A lone tryptophan sat among the glutamates of a mostly helical site on the target, a protein from Thermoplasmata containing a class Ib glutamyl/glutaminyl-tRNA synthetase catalytic domain. The binder was an antibody Fv, with its heavy chain (HC) and light chain (LC) each numbered sequentially. All structures and outcomes here were computed, and none was checked by experiment.

Target sequence: MSSEEIKNTAWKFALQNAVQFNGRAQEKAVLGKVIAALKKKGINPRDIIPVVSQVVSEVNKLSVEEQRNLLEETAPELLQREKKTRDLTLPPLPNAEEGKVVTRFPPEPNGYLHIGHAKAAIIDYEYARMYNGRFILRFDDTNPERDKLEFYDAQREDLRWLGLEWDEEYNTSDNLSKHYRLA

Starting design: VH: EVQLVESGGGLVQPGGSLRLSCAASGFTVNNPDMHWVRQAPGKGLEWVASILPYTGQISYADSVKGRFTISADTSKNTAYLQMNSLRAEDTAVYYCARRGLRIVWIDGKLKVIEKFYWGQGTLVTVSS VL: DIQMTQSPSSLSASVGDRVTITCRASQSVGIFLAWYQQKPGKAPKLLIYSGTSLASGVPSRFSGSRSGTDFTLTISSLQPEDFATYYCQQSLSGPWTFGQGTKVEIK

Modelled complex:
């Protein structure tokens, strides 16, 4: 039922927030995350609010040690990953404007991502975040002999594993039919 | 059917080395964490080491730090304990163990369901 | 580290007796306390998890209770197969820590 889905989503975000805030989950922050996570499933925010309030109340009865234990065991993917320290500070982009920077990561879906791809994706992502801009995933899939569906999903999973989120996703091939249909 | 199977025990001289393995099968694995617990003859249970592959955390008991190394191959669902510079006091049955944990919501209240899985143990004897 | 102080170290009892074993944590472990039974030459077997919950397949004569940091395992009517050593264990934080064990001997 939708109530179970709301509870499961609320549970993990409440634990995450509680660990972040020294044992006290902040209901409004948790609510925002749950609403955002369930937006695509058509679940009415009215149904989410009372469940989140109840879940936060229960989570806040636990010590931070109990909250961390439960988070580590049930949703370890939500632990803040300790990224390896990078000594690099990205330089500012010349002429960049707040809110107007758009970066794109254009992998070919003909293989798995490697470290060079990961590095490029991270840099593109960080510049978008630096200026409150947009980070776009664009599959460069104009070679049907090499492109395979399994690599689209594998590359999405790898990017998520790296902690990257993108604002838009599209394929270069989406425009290919326009070029061939010109009359 | 959940099973943990330890291997690699045996007789070794002080200062020697052994590598223990723990192969897990039958898990619907949500949590690949693995723990080693040992029991010296006639003694109680003593935690030895843990590896948490998702977070990268590794921890050791003070009695084994610097001598034992835990590792995991999550693709093989197997953990290892490399034991170097072995001492007589390391003589024990070595168990691997896992904890499965779920959160369920019953009548507006949180309930935690835990299961603990243990292997049958592998004997390590350190004597001259 | 969280210390688990278990008592008594051993006890003798007759079939049919009520047996009580206690375990005190040096700091709060919340609900994350388990009780194990171990027979010679065998791996530990889970009896009670989360302080009070009976594990699957464990006879109902076993029960667990909690009062703050004090935990109790009770066997309501001791049976011949209950001769074993019993351990408590906290699983709230790594390292896991165990009580020193209680050997239950049949009188």
């Amino acid at each position: 039922m939708s109530s179970e889905e709301i509870k499961n989503t609320a549970w993990k975000f409440a634990l995450q927030n509680a660990v972040q805030f020294n044992g006290r989950a902040q209901e409004k922050a948790v609510l925002g995350k749950v609403i955002a996570a369930l937006k695509k499933k058509g679940i009415n925010p009215r149904d989410i609010i009372p469940v989140v309030s109840q879940v936060v109340s229960e989570v806040n009865k636990l010590s931070v040690e109990e909250q961390r234990n439960l988070l580590e065991e049930t949703a370890p993917e939500l632990l803040q990953r300790e990224k390896k320290t990078r000594d690099l500070t990205l330089p500012p982009l010349p002429n960049a404007e707040e809110g107007k920077v758009v970066t794109r990561f254009p992998p070919e879906p003909n293989g798995y991502l490697h470290i060079g791809h990961a590095k490029a994706a991270i840099i593109d992502y960080e510049y978008a975040r630096m200026y409150n801009g947009r980070f776009i995933l664009r599959f460069d899939d104009t070679n049907p002999e090499r492109d395979k569906l399994e690599f689209y999903d594998a590359q999405r999973e790898d990017l998520r594993w790296l902690g990257l989120e993108w604002d838009e996703e599209y394929n270069t091939s989406d425009n290919l039919s326009k070029h061939y249909r010109l009359a | 059917e959940v099973q943990l199977v330890e291997s690699g025990g045996g007789l070794v001289q002080p200062g020697g080395s052994l590598r223990l393995s723990c192969a897990a099968s039958g898990f619907t694995v949500n949590n690949p964490d693995m723990h080693w617990v040992r029991q010296a003859p006639g003694k109680g249970l003593e935690w030895v080491a843990s590896i948490l592959p998702y977070t990268g955390q590794i921890s050791y008991a003070d009695s084994v730090k610097g001598r034992f190394t835990i590792s995991a191959d999550t693709s093989k669902n197997t953990a290892y304990l490399q034991m170097n510079s072995l001492r007589a006091e390391d003589t024990a049955v070595y168990y691997c163990a896992r904890r499965g944990l779920r959160i369920v919501w019953i009548d507006g209240k949180l309930k935690v369901i835990e299961k603990f899985y243990w292997g049958q143990g592998t004997l390590v004897t350190v004597s001259s | 580290d969280i210390q688990m102080t278990q008592s008594p170290s051993s006890l003798s009892a007759s079939v049919g007796d009520r047996v009580t074993i206690t375990c005190r944590a040096s700091q709060s472990v919340g609900i994350f306390l388990a009780w194990y039974q171990q027979k010679p030459g065998k791996a530990p077997k889970l009896l009670i998890y989360s302080g009070t919950s009976l594990a699957s397949g464990v006879p109902s004569r076993f029960s667990g209770s909690r009062s703050g940091t004090d935990f109790t395992l009770t066997i309501s009517s001791l049976q011949p197969e209950d001769f074993a050593t019993y351990y408590c264990q906290q699983s709230l934080s790594g390292p896991w820590t165990f009580g020193q064990g209680t050997k239950v001997e049949i009188k």

The first mutant, HC I103P/G108D, improved on the start in predicted affinity and became the incumbent. The start had no reliable pose, but now, in CDR-H3, Pro103 rested against the target's Trp11, while Asp108 formed a salt bridge with its Lys7 and touched its Gln54. Proline stiffens a loop and stacks well on aromatic rings, and aspartate complements lysine, so either edit could have helped.

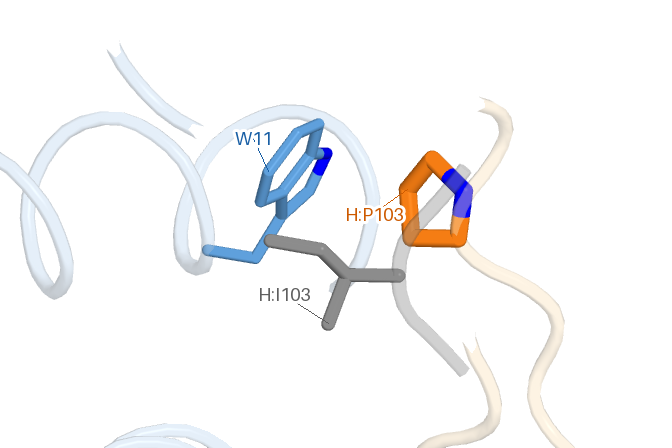
HC I103P beside target Trp11, with the old binder laid onto the new pose, the old side chain gray, the new one orange and target residues blue. These views use one predicted model apiece and draw its polar contacts as dashes; the text goes by what most predictions agree on, which may be fewer bonds.

With LC T52S/A55Q, the modelled grip was about as tight as before, and the incumbent stayed. Neither CDR-L2 position made lasting contact with the target before or after, which probably explains the indifference.

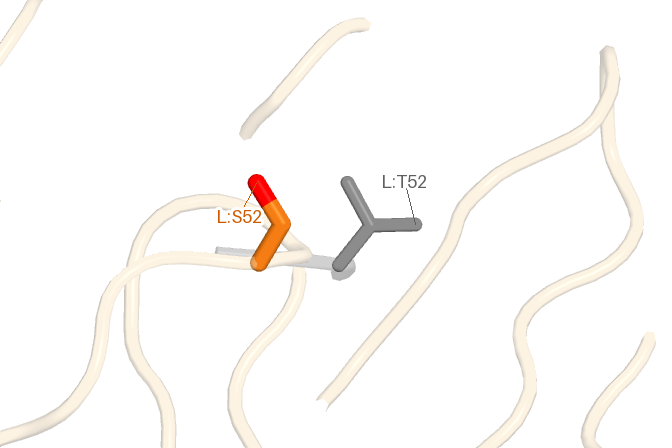
LC T52S, with no target residue near enough to draw.

In this model, HC Y54H/W105F left the binder about equally good at binding, and it was not adopted. In CDR-H2, Tyr54 had lain against the target's Pro76 and Glu77; histidine kept Pro76 and added a backbone hydrogen bond to Gln80. Phe105 retained tryptophan's contacts with target Lys7, Val55 and Glu58 and also reached Trp11. Smaller aromatic rings seemed adequate at both positions.

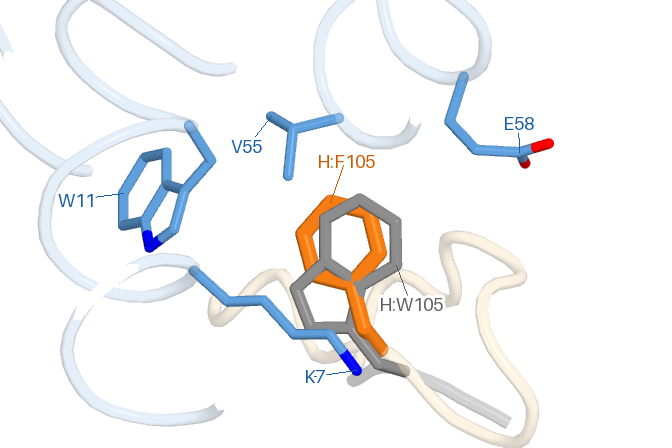
HC W105F with target Lys7, Trp11, Val55 and Glu58.

The expected effect of HC P103F/LC F32M was strongly detrimental. HC Pro103 had met the target's Trp11, and LC Phe32 its Glu66 and Asn69, but the mutant could not be placed with confidence. It may have missed proline's constraint on the loop, the flat ring in CDR-L1, or both.

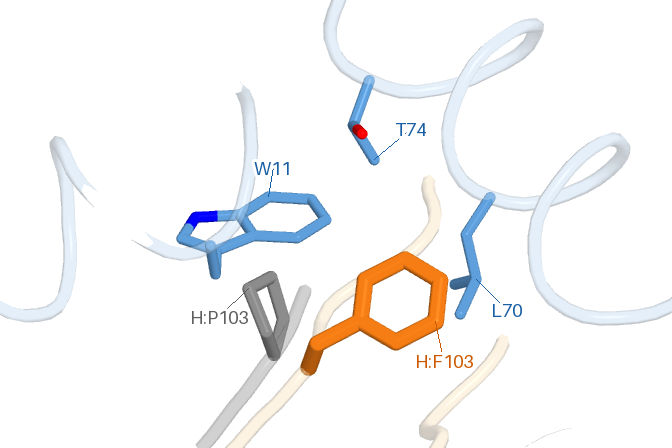
HC P103F laid onto the earlier pose, near target Trp11, Leu70 and Thr74.

In silico, the affinity of HC Y54F/L110Y fell far below the incumbent's, and no dependable pose remained. HC Tyr54, beside target Pro76 and Glu77, lost only its hydroxyl. HC Leu110, which had made a backbone hydrogen bond to target Glu58, gained a bulky ring that may have displaced the loop, though the two edits were not separated.

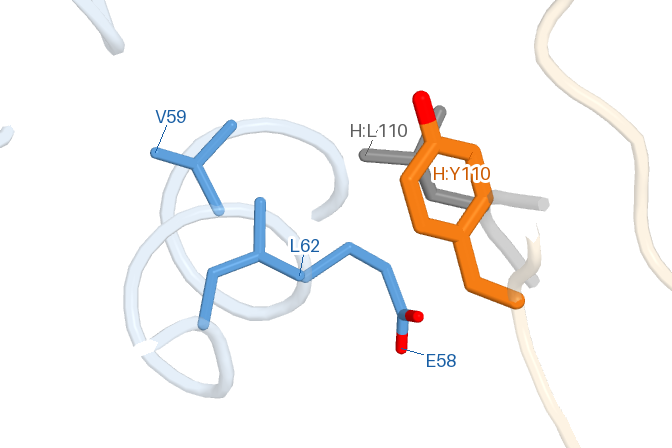
HC L110Y laid onto the earlier pose, near target Glu58, Val59 and Leu62.

HC K109R/LC I31L tightened the predicted grip and became the incumbent. LC Ile31 had only grazed the target's Glu66, whereas leucine made a backbone hydrogen bond to it, perhaps because moving the side-chain branch outward let CDR-L1 settle closer. HC Arg109 lost lysine's salt bridge to target Glu58 and stayed near the like-charged Lys61, so its contacts did not explain the gain.

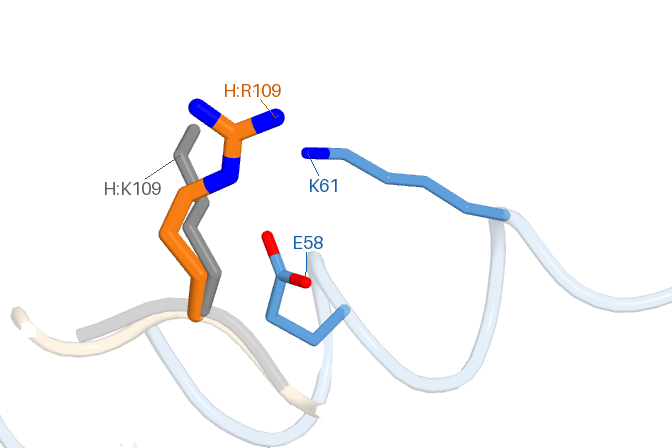
HC K109R with target Glu58 and Lys61.

HC L110W/LC G30Y appeared to leave the modelled binder much worse at binding, with no trustworthy pose. HC Leu110 had nestled against the target's Trp11 and Glu58, keeping its backbone bond to the latter, and LC Gly30 had just brushed Glu66. Either large ring could have crowded the interface.

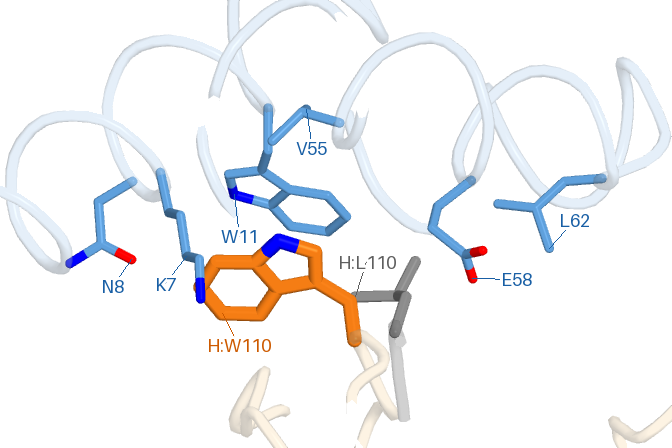
HC L110W laid onto the earlier pose, among target residues including Trp11, Val55, Glu58 and Leu62.

For HC P103V/LC S91F, the computed effect was severely detrimental, and the pose again became uncertain. Valine is close to proline in size but cannot lock the backbone, which may have mattered opposite the target's Trp11. Alternatively, phenylalanine may not have fitted in CDR-L3, where Ser91 had lightly touched target Asn69.

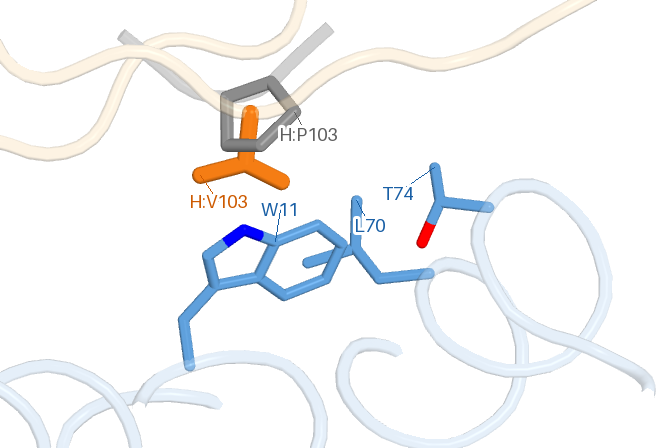
HC P103V with target Trp11, Leu70 and Thr74.

Predicted affinity declined steeply with HC Y54L/D108A. Leu54 kept the contact with target Pro76 and the backbone bond to Gln80, but lost tyrosine's packing on Glu77 and Gln80. Ala108 kept a backbone bond to target Gln54, but gave up aspartate's packing there and its salt bridge to Lys7. Histidine at HC 54 had been tolerated with the same contacts as leucine, which suggested, without proving, that removing the aspartate cost more.

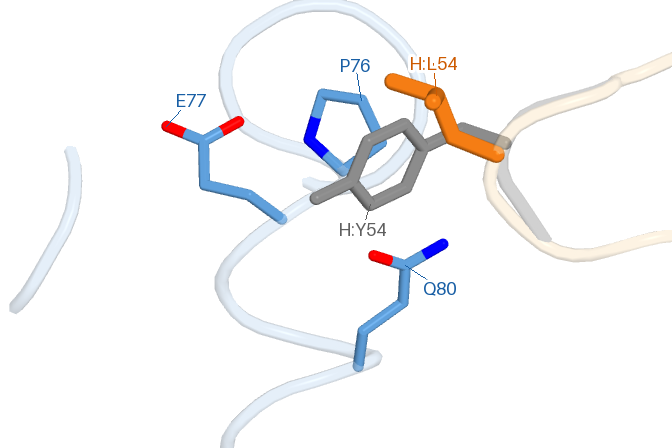
HC Y54L with target Pro76, Glu77 and Gln80.

HC T55I/G100R gripped more tightly in the model and became the incumbent. Thr55 had scarcely reached the target's Pro76, while the more hydrophobic isoleucine packed against Glu72 and Leu79. Arg100 turned glycine's faint contact with target Glu73 into a salt bridge. HC Leu101 also gained a backbone bond to Glu73, and HC Asp33 no longer sat close to that like charge. Better packing and better charge matching were both plausible causes.

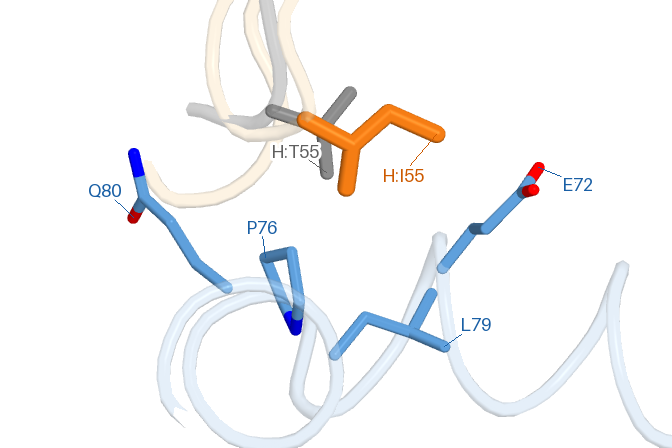
HC T55I with target Glu72, Pro76, Leu79 and Gln80.

HC L101A/R109Y left the binder far worse at binding in the prediction. Ala101 preserved the backbone bond to target Glu73 but lost leucine's packing against Asn69, Leu70 and Glu73, and Tyr109 lacked even arginine's slight touch on Glu58. HC Pro103 slipped off target Thr74, and HC Asp33 approached Glu73 again. New contacts from LC Phe32 and Ser91 evidently did not compensate, and the missing leucine bulk seemed the likelier cause.

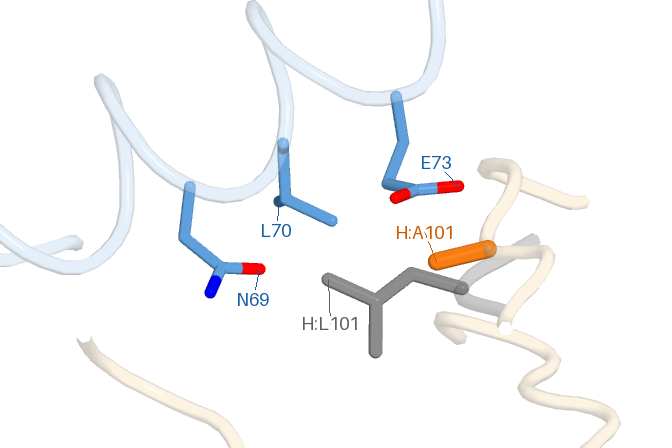
HC L101A with target Asn69, Leu70 and Glu73.

The expected effect of HC L101E/P103Q was also sharply detrimental, leaving no credible pose. Glutamate put a negative charge where leucine had touched the target's Leu70 and acidic Glu73, and flexible, polar glutamine replaced the proline against Trp11 and Thr74. Either mismatch might have been enough.

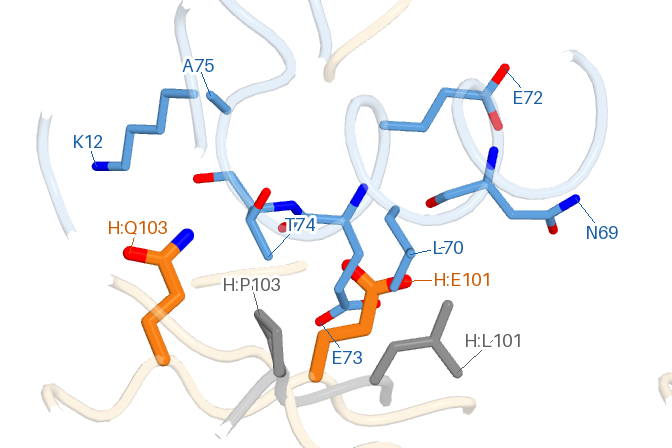
HC L101E/P103Q laid onto the earlier pose, near target residues including Asn69, Leu70, Glu73 and Thr74.

In silico, LC G30R/L92Q fell far short of the incumbent's affinity. Arg30 went beyond glycine's slight contact, forming a salt bridge with target Glu66 and a hydrogen bond to the backbone of Lys61. Gln92, however, only skimmed Glu65, where leucine had packed on Glu65 and Glu66 and made a backbone bond to Asn69. HC Val29 and Tyr54 found new contacts, but HC Ile55, Arg99 and Leu101 each lost one. The new salt bridge apparently could not offset this wider rearrangement.

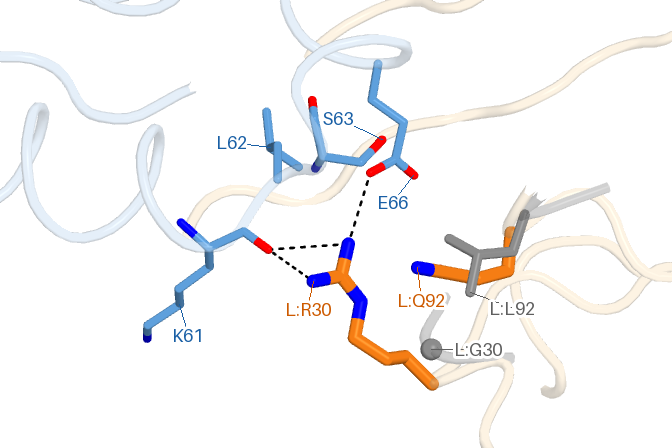
LC L92Q/G30R, with the old binder laid onto the new pose, near target Lys61, Leu62, Ser63 and Glu66.

With HC L110W/V112W, the predicted grip was much looser and no convincing pose emerged. Leu110 had lain against the target's Glu58 and Val112 against its Leu70, and tryptophans were probably too large for one or both spaces.

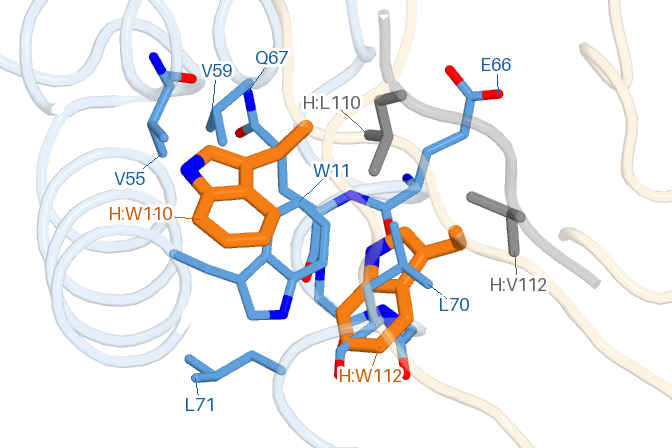
HC L110W/V112W laid onto the earlier pose, near target residues including Trp11, Val55, Val59 and Leu70.

The best design overall carried HC T55I/G100R/I103P/G108D/K109R and LC I31L. It was predicted to bind far better than the start, with a moderately confident interface.

Final design: VH: EVQLVESGGGLVQPGGSLRLSCAASGFTVNNPDMHWVRQAPGKGLEWVASILPYIGQISYADSVKGRFTISADTSKNTAYLQMNSLRAEDTAVYYCARRRLRPVWIDDRLKVIEKFYWGQGTLVTVSS VL: DIQMTQSPSSLSASVGDRVTITCRASQSVGLFLAWYQQKPGKAPKLLIYSGTSLASGVPSRFSGSRSGTDFTLTISSLQPEDFATYYCQQSLSGPWTFGQGTKVEIK

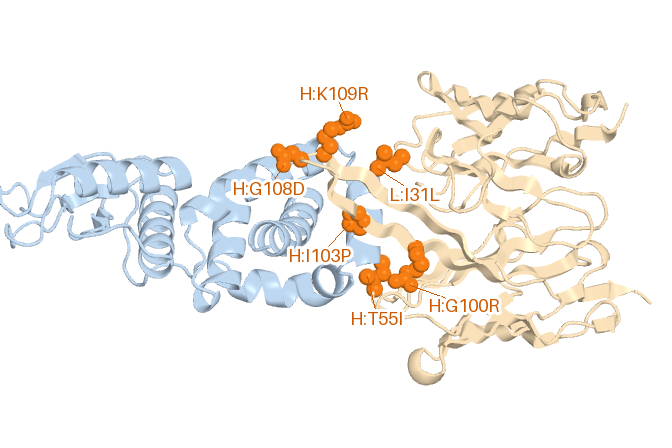
The final complex, with the target pale blue, the binder pale orange and side chains that differ from the start as orange spheres.

For this target, the predictions favored a CDR-H3 with compact nonpolar side chains: Pro103 against the target's Trp11 and Thr74, Leu101 and Val112 against Leu70, and Leu110 against Glu58. They accepted tryptophan or phenylalanine at HC 105, near target Val55. On the polar side, they favored HC Arg100 opposite Glu73, HC Arg99 bonding to Asn69, and HC Asp108 at Gln54, although its salt bridge to Lys7 was absent from the final model. Around these, they favored tyrosine or histidine at HC 54 on the target's Pro76, HC Ile55 on Leu79, and LC Leu31, Phe32 and Leu92 covering the stretch from Leu62 to Asn69.

They argued against replacing HC Pro103, shrinking or charging HC Leu101, putting large rings at HC 110 or 112, and making LC 92 polar. Because the edits came in pairs, each of these preferences remained an inference.